Student: The target is a thioredoxin from Burkholderiales, possibly one domain of a longer protein, and the binder is a nanobody.

Target sequence: MNPALDDPDLRALLRATLAATPAGGAVICLCAAWCGTCRAYEPGFRQAAAAHPALAFRWLDVEDDADALGDLDIETFPTLVIGGADGAVRFAGPVLPQPAQITRLLHSLGL

Starting nanobody: QVQLVESGGGLVQAGGSLRLSCAASGSISSIMALGWYRQAPGKQREVVATSRAYGDNKYADSVKGRFTISRDNDKNTVDLQMNNLKPEDTADYYCRAIARLTPTRPKTYWGQGTQVTVSS

Predicted starting complex, target first:
């Protein structure tokens, strides 16, 4: 078990997302409105969501959605949190702002 | 660097009031958000209230109507007015800042905390 993937704040975020939108898994992006790279990434994130209708996609802003993030510390934008329907986190970390990476990452994670 | 210093904690009887203050100093122009969190013994730290640069203030459901967050840009402070206090509000209260180091790199800063004890 990866200790970073066992972070209680990450598990809580994933589980809350799946509770609100039951699905085969979730892809959560952590960003901020003041980040231009995030704004440029968002359309591709939405396109990836449309291409994977069995998964819940959620865009979170670190200021607007602070209650959902708890004590989670984010080092770089964009950051993804990905997990399965079992509520287990399978990936958490910074990613390149390249939407095609989402599909490849989901494949490698069995989603 | 950003420094956060909390003050105003103490012992108060249930039904009473306290006002917490968080003073920010250092690279304060980089701060994008300021808020209050709390941690009761044996529990995870939770958000209490957030003052955002853009948008409305937000509150935890357990404190709505009793707590008010306010920001003073001239003094670089964020205050938490806590009214009708309950024993369940007993906790260490922490100020948190989110700063923009670069367009893609946030940084979180925490104060040392101030203890609030509400006796019944």
């Amino acid at each position: 078990m990866n200790p970073a993937l066992d972070d209680p704040d990450l598990r809580a975020l994933l589980r809350a997302t799946l509770a609100a939108t039951p699905a085969g898994g979730a892809v959560i992006c952590l960003c901020a409105a003041w980040c231009g790279t995030c704004r440029a990434y968002e359309p591709g994130f939405r396109q990836a969501a449309a291409a994977h209708p069995a998964l819940a996609f959620r865009w979170l802003d670190v200021e607007d959605d602070a209650d959902a993030l708890g004590d989670l510390d984010i080092e770089t934008f964009p950051t993804l949190v990905i997990g399965g329907a079992d509520g287990a986190v399978r990936f958490a970390g910074p990613v390149l702002p390249q939407p095609a990476q989402i599909t490849r990452l989901l494949h490698s994670l069995g989603l | 660097q950003v420094q956060l210093v909390e003050s105003g904690g103490g012992l108060v009887q249930a039904g009473g009031s306290l006002r917490l203050s968080c003073a920010a100093s250092g690279s304060i122009s980089s701060i994008m958000a300021l808020g209050w969190y709390r941690q009761a013994p044996g529990k995870q730290r939770e958000v209490v209230a957030t003052s955002r640069a853009y948008g409305d203030n937000k509150y935890a459901d357990s404190v709505k109507g009793r707590f008010t967050i306010s920001r003073d840009n001239d003094k670089n402070t964020v205050d938490l007015q806590m009214n009708n206090l309950k024993p369940e509000d007993t906790a260490d209260y922490y100020c948190r800042a989110i700063a923009r180091l670069t367009p893609t790199r946030p940084k979180t800063y925490w104060g040392q905390g101030t203890q609030v004890t509400v006796s019944s």

Where do they meet?

Tutor: The binder's CDR3 lies against target W34, T37 and the I74 to F77 stretch, while CDR1, CDR2 and the framework reach acidic E63, D64 and D67. Numbering is sequential along each chain. All structures and binding effects here are computed, not measured in a laboratory.

Student: Binder P106, in CDR3, packs against target W34, I74, E75 and F77. Verdict on P106A?

Tutor: Beneficial, as predicted, so it becomes the current lead. Alanine still touches W34 and F77 and gains a backbone hydrogen bond with E75, probably because it has the amide hydrogen proline lacks. Binder R96 and T108 also reach target D73.

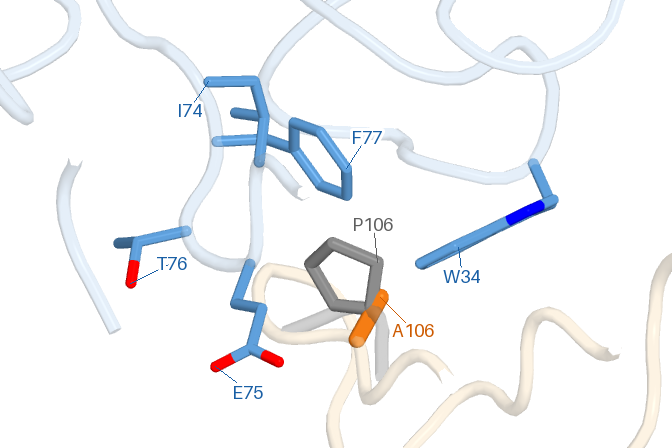
P106A beside target W34, E75 and F77, with the old side chain gray, the new one orange and target residues blue. Each close-up shows one of several predicted models, with close polar atoms joined by dashes; some don't hold up in repeat predictions, and the text doesn't count them.

Student: Binder M32, in CDR1, rests on target W34. Does M32R enhance binding?

Tutor: No, predicted binding is essentially unaltered, so methionine stays. Arginine also rests on W34, suggesting either long side chain serves.

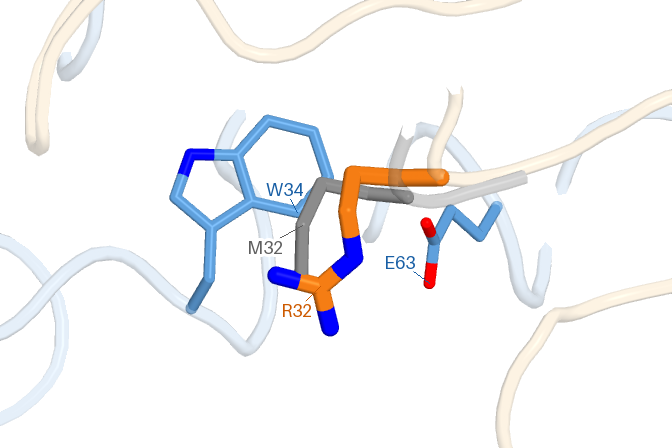
M32R with target W34 and E63.

Student: Binder K107, in CDR3, forms a salt bridge with target E75. I'm curious whether K107R holds the target more firmly than the current lead does.

Tutor: No, about as firmly in the prediction. Arginine keeps the charge and the bridge, and the lead keeps lysine.

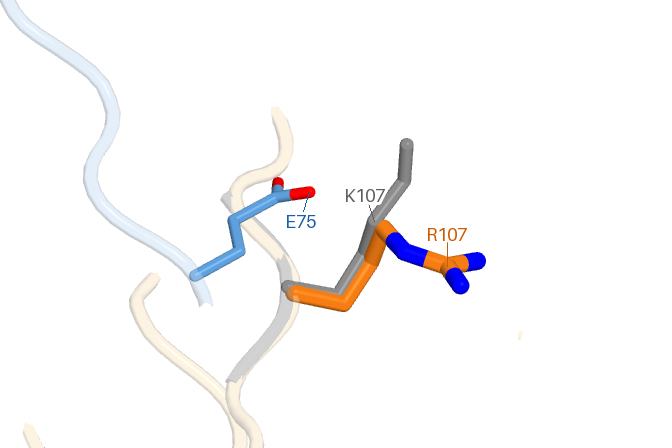
K107R with target E75.

Student: Binder R100, in CDR3, touches target W34, as does A106. Pick the word for R100W+A106V: stronger or weaker?

Tutor: Far weaker, by prediction, with no reliable pose. Extra bulk around W34 may be responsible, but this variant cannot separate the changes.

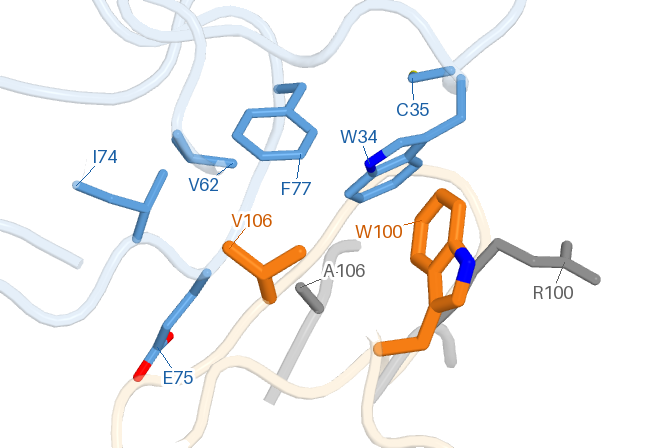
R100W+A106V with target W34, E75 and F77.

Student: Binder K107 pairs with target E75, and T108 sits against target D73. Verdict on K107P+T108S?

Tutor: Predicted to be heavily detrimental. Serine hydrogen-bonds to D73, but binder W110 loses its bond there. Proline merely touches E75, whose salt bridge passes to binder R105. Losing lysine's charge and stiffening the loop are plausible causes, though neither change is isolated.

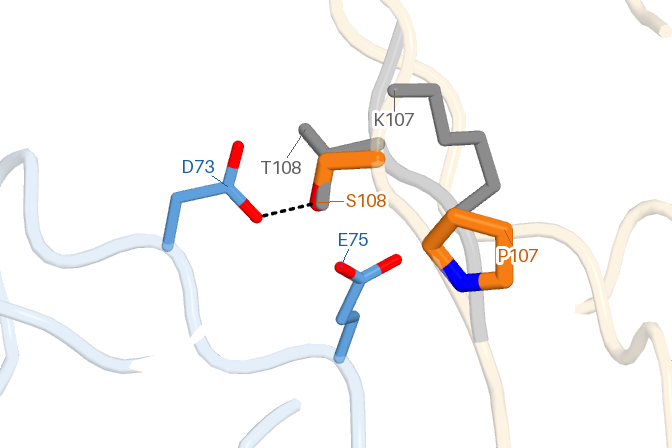
K107P+T108S with target D73 and E75.

Student: Binder A33 in CDR1 and R52 in CDR2 touch target E63, R52 bridges to D64, and T108 meets D73. Does A33L+R52K+T108S enhance binding?

Tutor: Yes, predicted binding is enhanced, making this the current lead. Leucine touches E63, and lysine keeps the bridge while packing against both E63 and D64. Serine only grazes D73, and binder W110 loses its bond there. A snugger fit around the acidic pair may help, but no single change earns the credit.

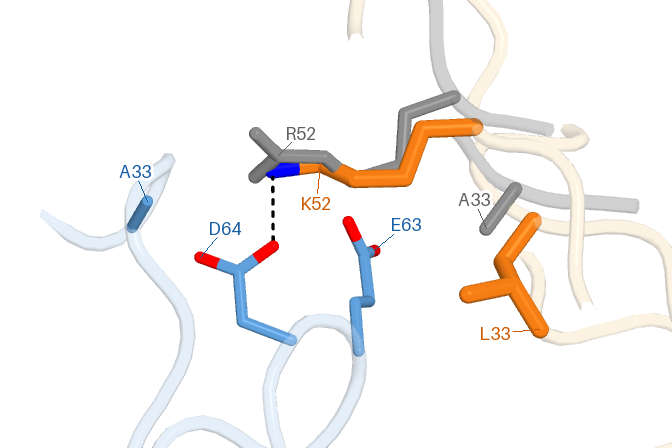
Binder changes A33L+R52K with the target's own A33, E63 and D64.

Student: Binder A106 sits against target W34 and F77 and bonds to E75's backbone. Does A106V alone hold the target more firmly?

Tutor: No, much less firmly in the prediction. Valine keeps those contacts, while binder V47 loses touch with target A66. The contacts explain little, but a side chain branching beside the backbone may fit poorly here. This change could suffice to explain the R100W+A106V result.

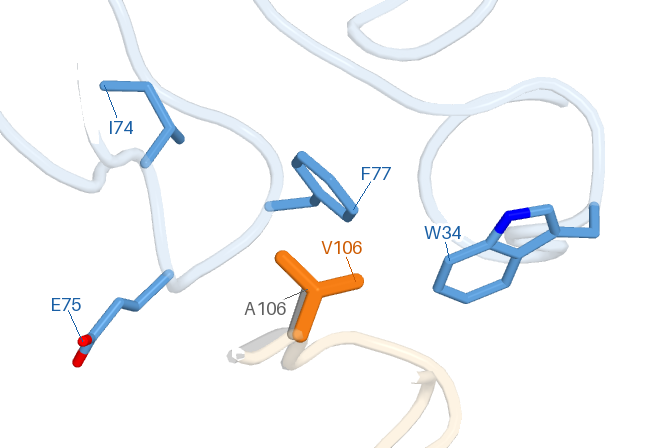
A106V with target W34, I74, E75 and F77.

Student: Binder K58, in CDR2, touches target D64 and hydrogen-bonds to its backbone. In CDR3, I98 grazes target V62 and E63, and R105 grazes W34 and E75 to F77. Is K58R+I98V+R105D stronger or weaker?

Tutor: Much weaker as modelled, without a dependable pose. Aspartate near E75 could be repelled, but the other changes may contribute.

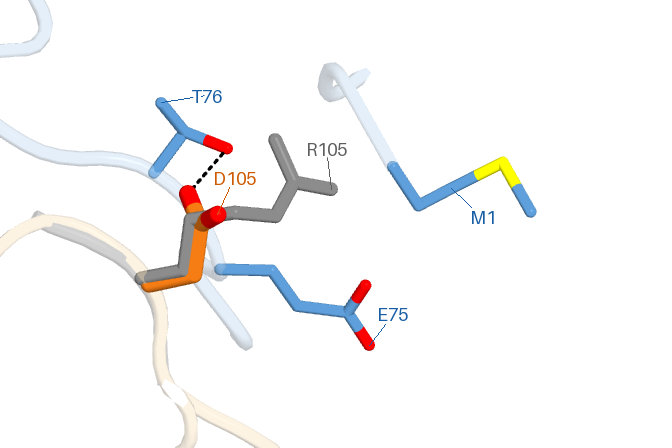
R105D with target M1, E75 and T76.

Student: Binder L33 touches target E63, K58 holds D64, and T104, in CDR3, bonds backbone to backbone with F77. Verdict on L33E+K58Y+T104V?

Tutor: Strongly detrimental, the predictions say. Valine keeps the backbone bond, but tyrosine trades D64 for packing against D67, and glutamate sits against E63. Removing a positive charge and adding a negative one probably suits this acidic patch poorly.

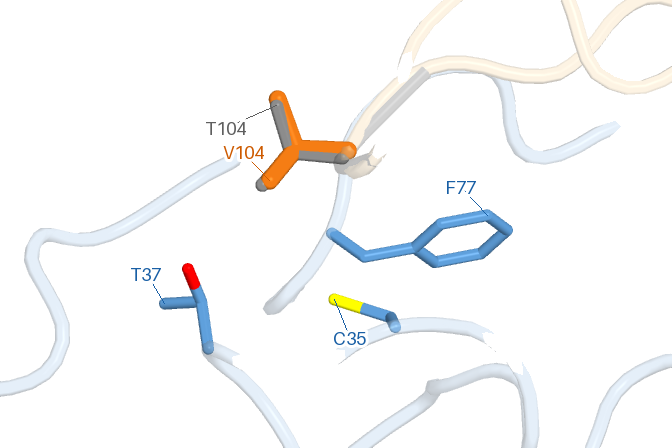
T104V with target C35, T37 and F77.

Student: Binder R105 only brushes the target around E75. Does R105L enhance binding?

Tutor: No, predicted binding is greatly diminished, although leucine packs against E75 and T76. The contacts don't explain that. Arginine may offer longer-range attraction to an acidic surface, and a greasy side chain may suit these polar neighbors badly.

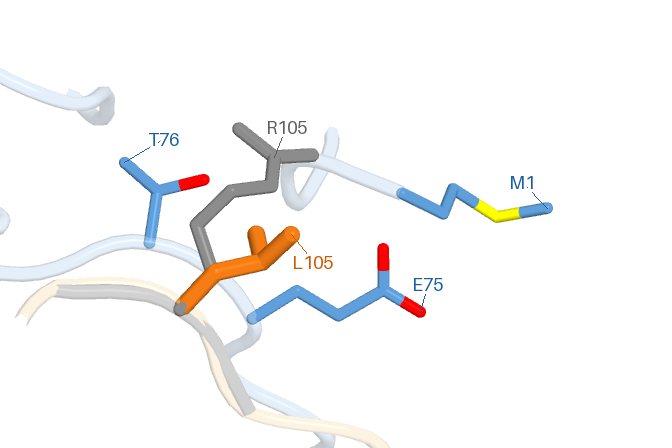
R105L with target M1, E75 and T76.

Student: Binder K58 holds target D64, P103 in CDR3 skims W34 to G36, and A106 meets W34, E75 and F77. I wonder whether K58Y+P103Y+A106R binds more firmly.

Tutor: No, it is predicted to bind far less firmly, and no trustworthy pose emerges. Arginine might crowd the spot where valine fares badly, but the tyrosines could also matter.

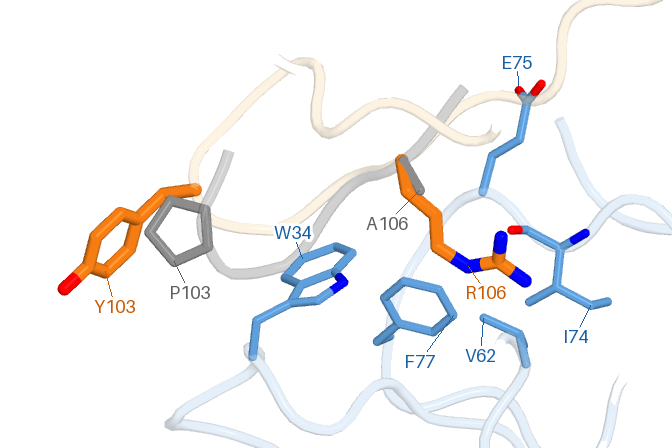
P103Y+A106R, laid onto the earlier design's pose, with target W34, E75 and F77.

Student: Take binder K58 alone, with its bond to target D64's backbone. Is K58P stronger or weaker?

Tutor: Weaker, by prediction. Proline makes no lasting target contact. Lysine's reach and hydrogen bond probably matter, though proline could also distort the binder's backbone.

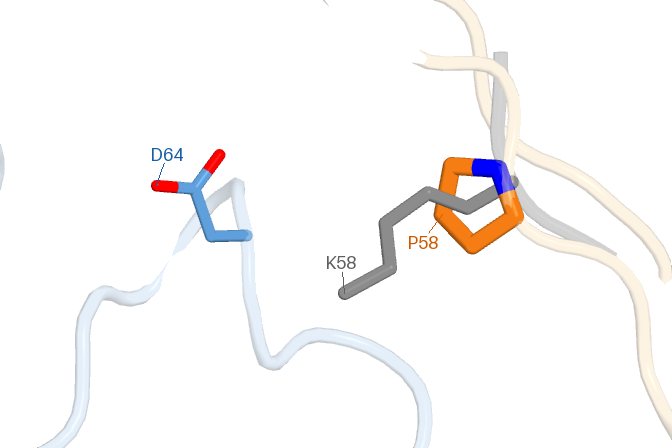
K58P with target D64.

Student: Binder K52 bridges to target D64, R105 skims the E75 stretch, and A106 lies against W34 and F77. Verdict on K52R+R105A+A106E?

Tutor: Severely detrimental in the prediction, with no credible pose. Earlier leads carry R52, so suspicion falls more on losing R105 and putting a larger, negative side chain near E75.

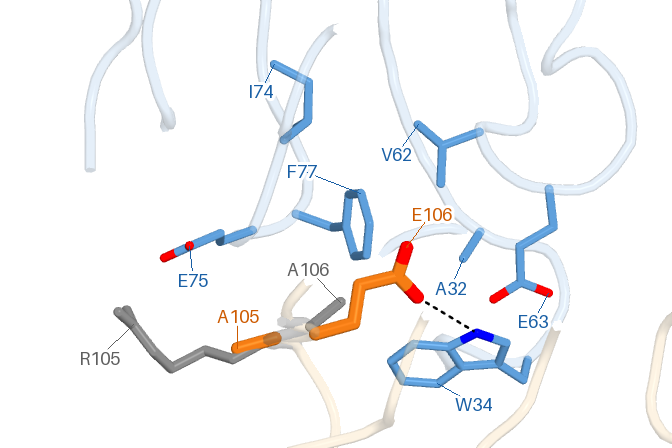
R105A+A106E with target W34, E75 and F77.

Student: Binder L33 rests on target E63, and R105 lightly touches the E75 stretch. Does L33G+R105E enhance binding?

Tutor: No, predicted binding is diminished. Glycine's backbone hydrogen-bonds to E63, glutamate only grazes W34, E75 and T76, and binder S108 bonds to D73. Lost packing or charge repulsion could be responsible. The drop is smaller than for R105L, so charge alone seems not to explain that position.

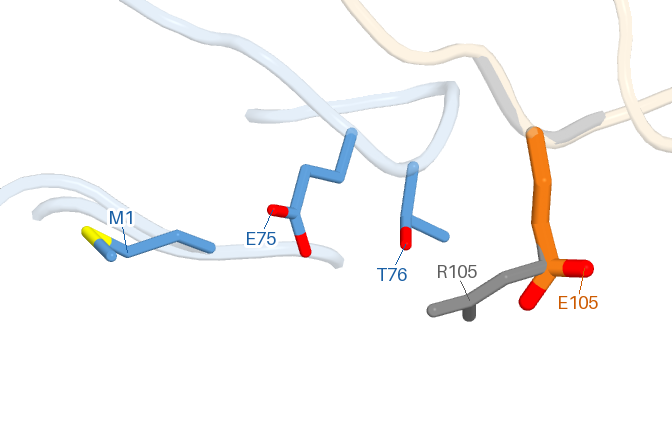
R105E with target M1, E75 and T76.

Student: Binder R100 lies on target W34, R105 skims the E75 stretch, and S108 grazes D73. Does R100F+R105S+S108T hold the target more firmly?

Tutor: No, less firmly as modelled, and the pose shifts. Phenylalanine keeps W34, serine makes only glancing contacts, and threonine's backbone bonds to D73. Binder R96 moves from target L72 to A66 and G70, and K58 stops packing against D64. Losing both arginines may weaken attraction to the acidic surface.

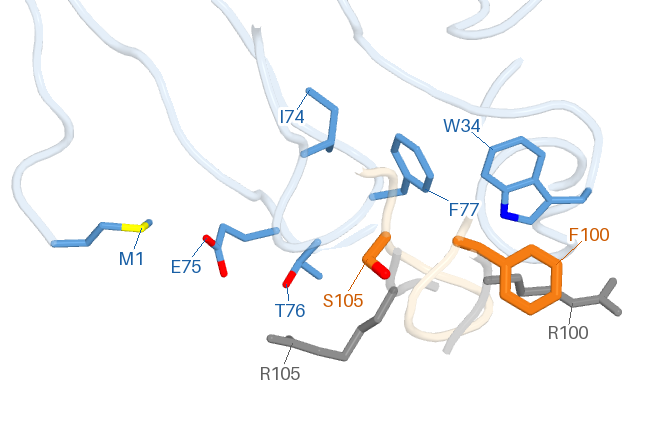
R100F+R105S with target W34, E75 and F77.

Student: Binder L33 packs against target E63. Is L33Y stronger or weaker?

Tutor: Weaker, in the prediction. Tyrosine still touches E63, but binder K58 loses its packing against D64, so the larger ring may disturb the neighboring fit.

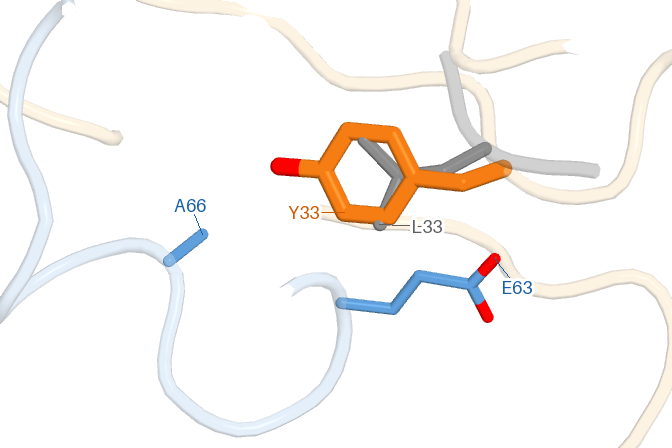
L33Y with target E63 and A66.

Student: Binder I98 hardly reaches target V62 and E63, and T104 has its backbone bond with F77. Verdict on I98L+T104N?

Tutor: Predicted to be beneficial, and it becomes the current lead. Leucine packs against W34 and V62. Asparagine keeps the backbone bond and adds hydrogen bonds to T37 and F77's backbone. Those gains plausibly outweigh lost contacts with target A66, D71 and L72, though either change could be the main contributor.

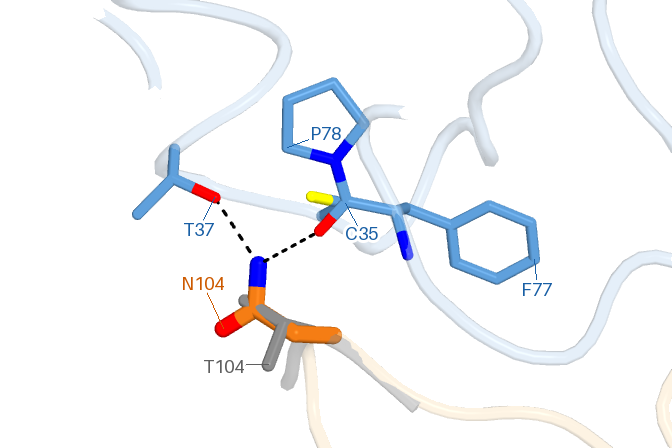
T104N with target C35, T37, F77 and P78.

Student: Binder N57, in CDR2, has no consistent target contact, and K107 pairs with target E75. Does N57T+K107R enhance binding?

Tutor: No, predicted binding is essentially unaltered, so neither change is kept. Threonine also makes no steady contact, and arginine again preserves the salt bridge.

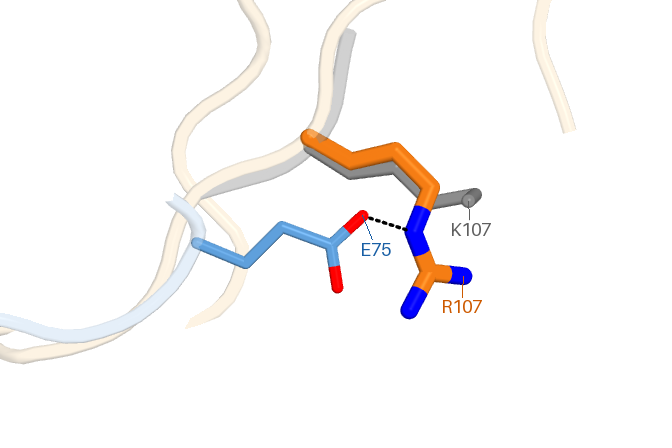
K107R with target E75.

Student: Which design comes out best overall?

Tutor: The one carrying A33L+R52K+I98L+T104N+P106A+T108S. It is predicted to bind far better than the start, with a confidently modelled interface.

Final nanobody: QVQLVESGGGLVQAGGSLRLSCAASGSISSIMLLGWYRQAPGKQREVVATSKAYGDNKYADSVKGRFTISRDNDKNTVDLQMNNLKPEDTADYYCRALARLTPNRAKSYWGQGTQVTVSS

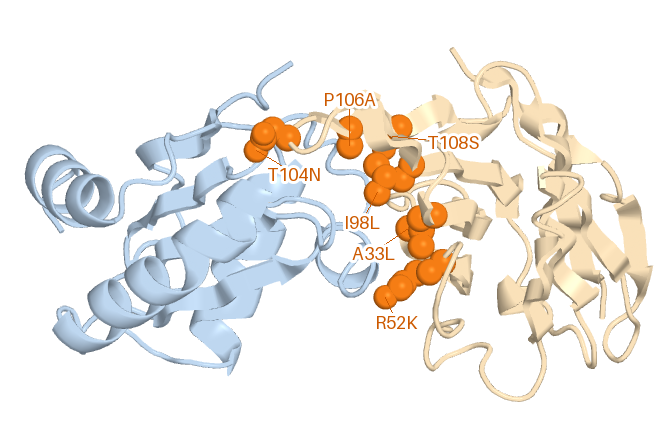
The final complex, with the target pale blue, the binder pale orange and side chains that differ from the start as orange spheres.

Student: What does this target want from a binder?

Tutor: The predictions favor covering target W34 with binder M32, L98, R100 and A106, while CDR3 bonds to the backbone of target E75 and F77. Position 106 does best with small alanine. Asparagine at 104, gained together with L98, adds a bond to target T37.

Around that core, they favor positive side chains facing acidic residues: binder K52 and K58 at target D64, framework R45 at D71, and lysine or arginine at 107 for E75. Binder L33 packs against target E63, and S108 bonds to D73. R105 is worth keeping despite its light contact, since every variant replacing it fares worse.

They disfavor valine at 106, tyrosine at 33, proline at 58 and leucine at 105. Larger side chains at 106, proline at 107 and new negative charges also look unpromising, though that evidence comes only from combined changes.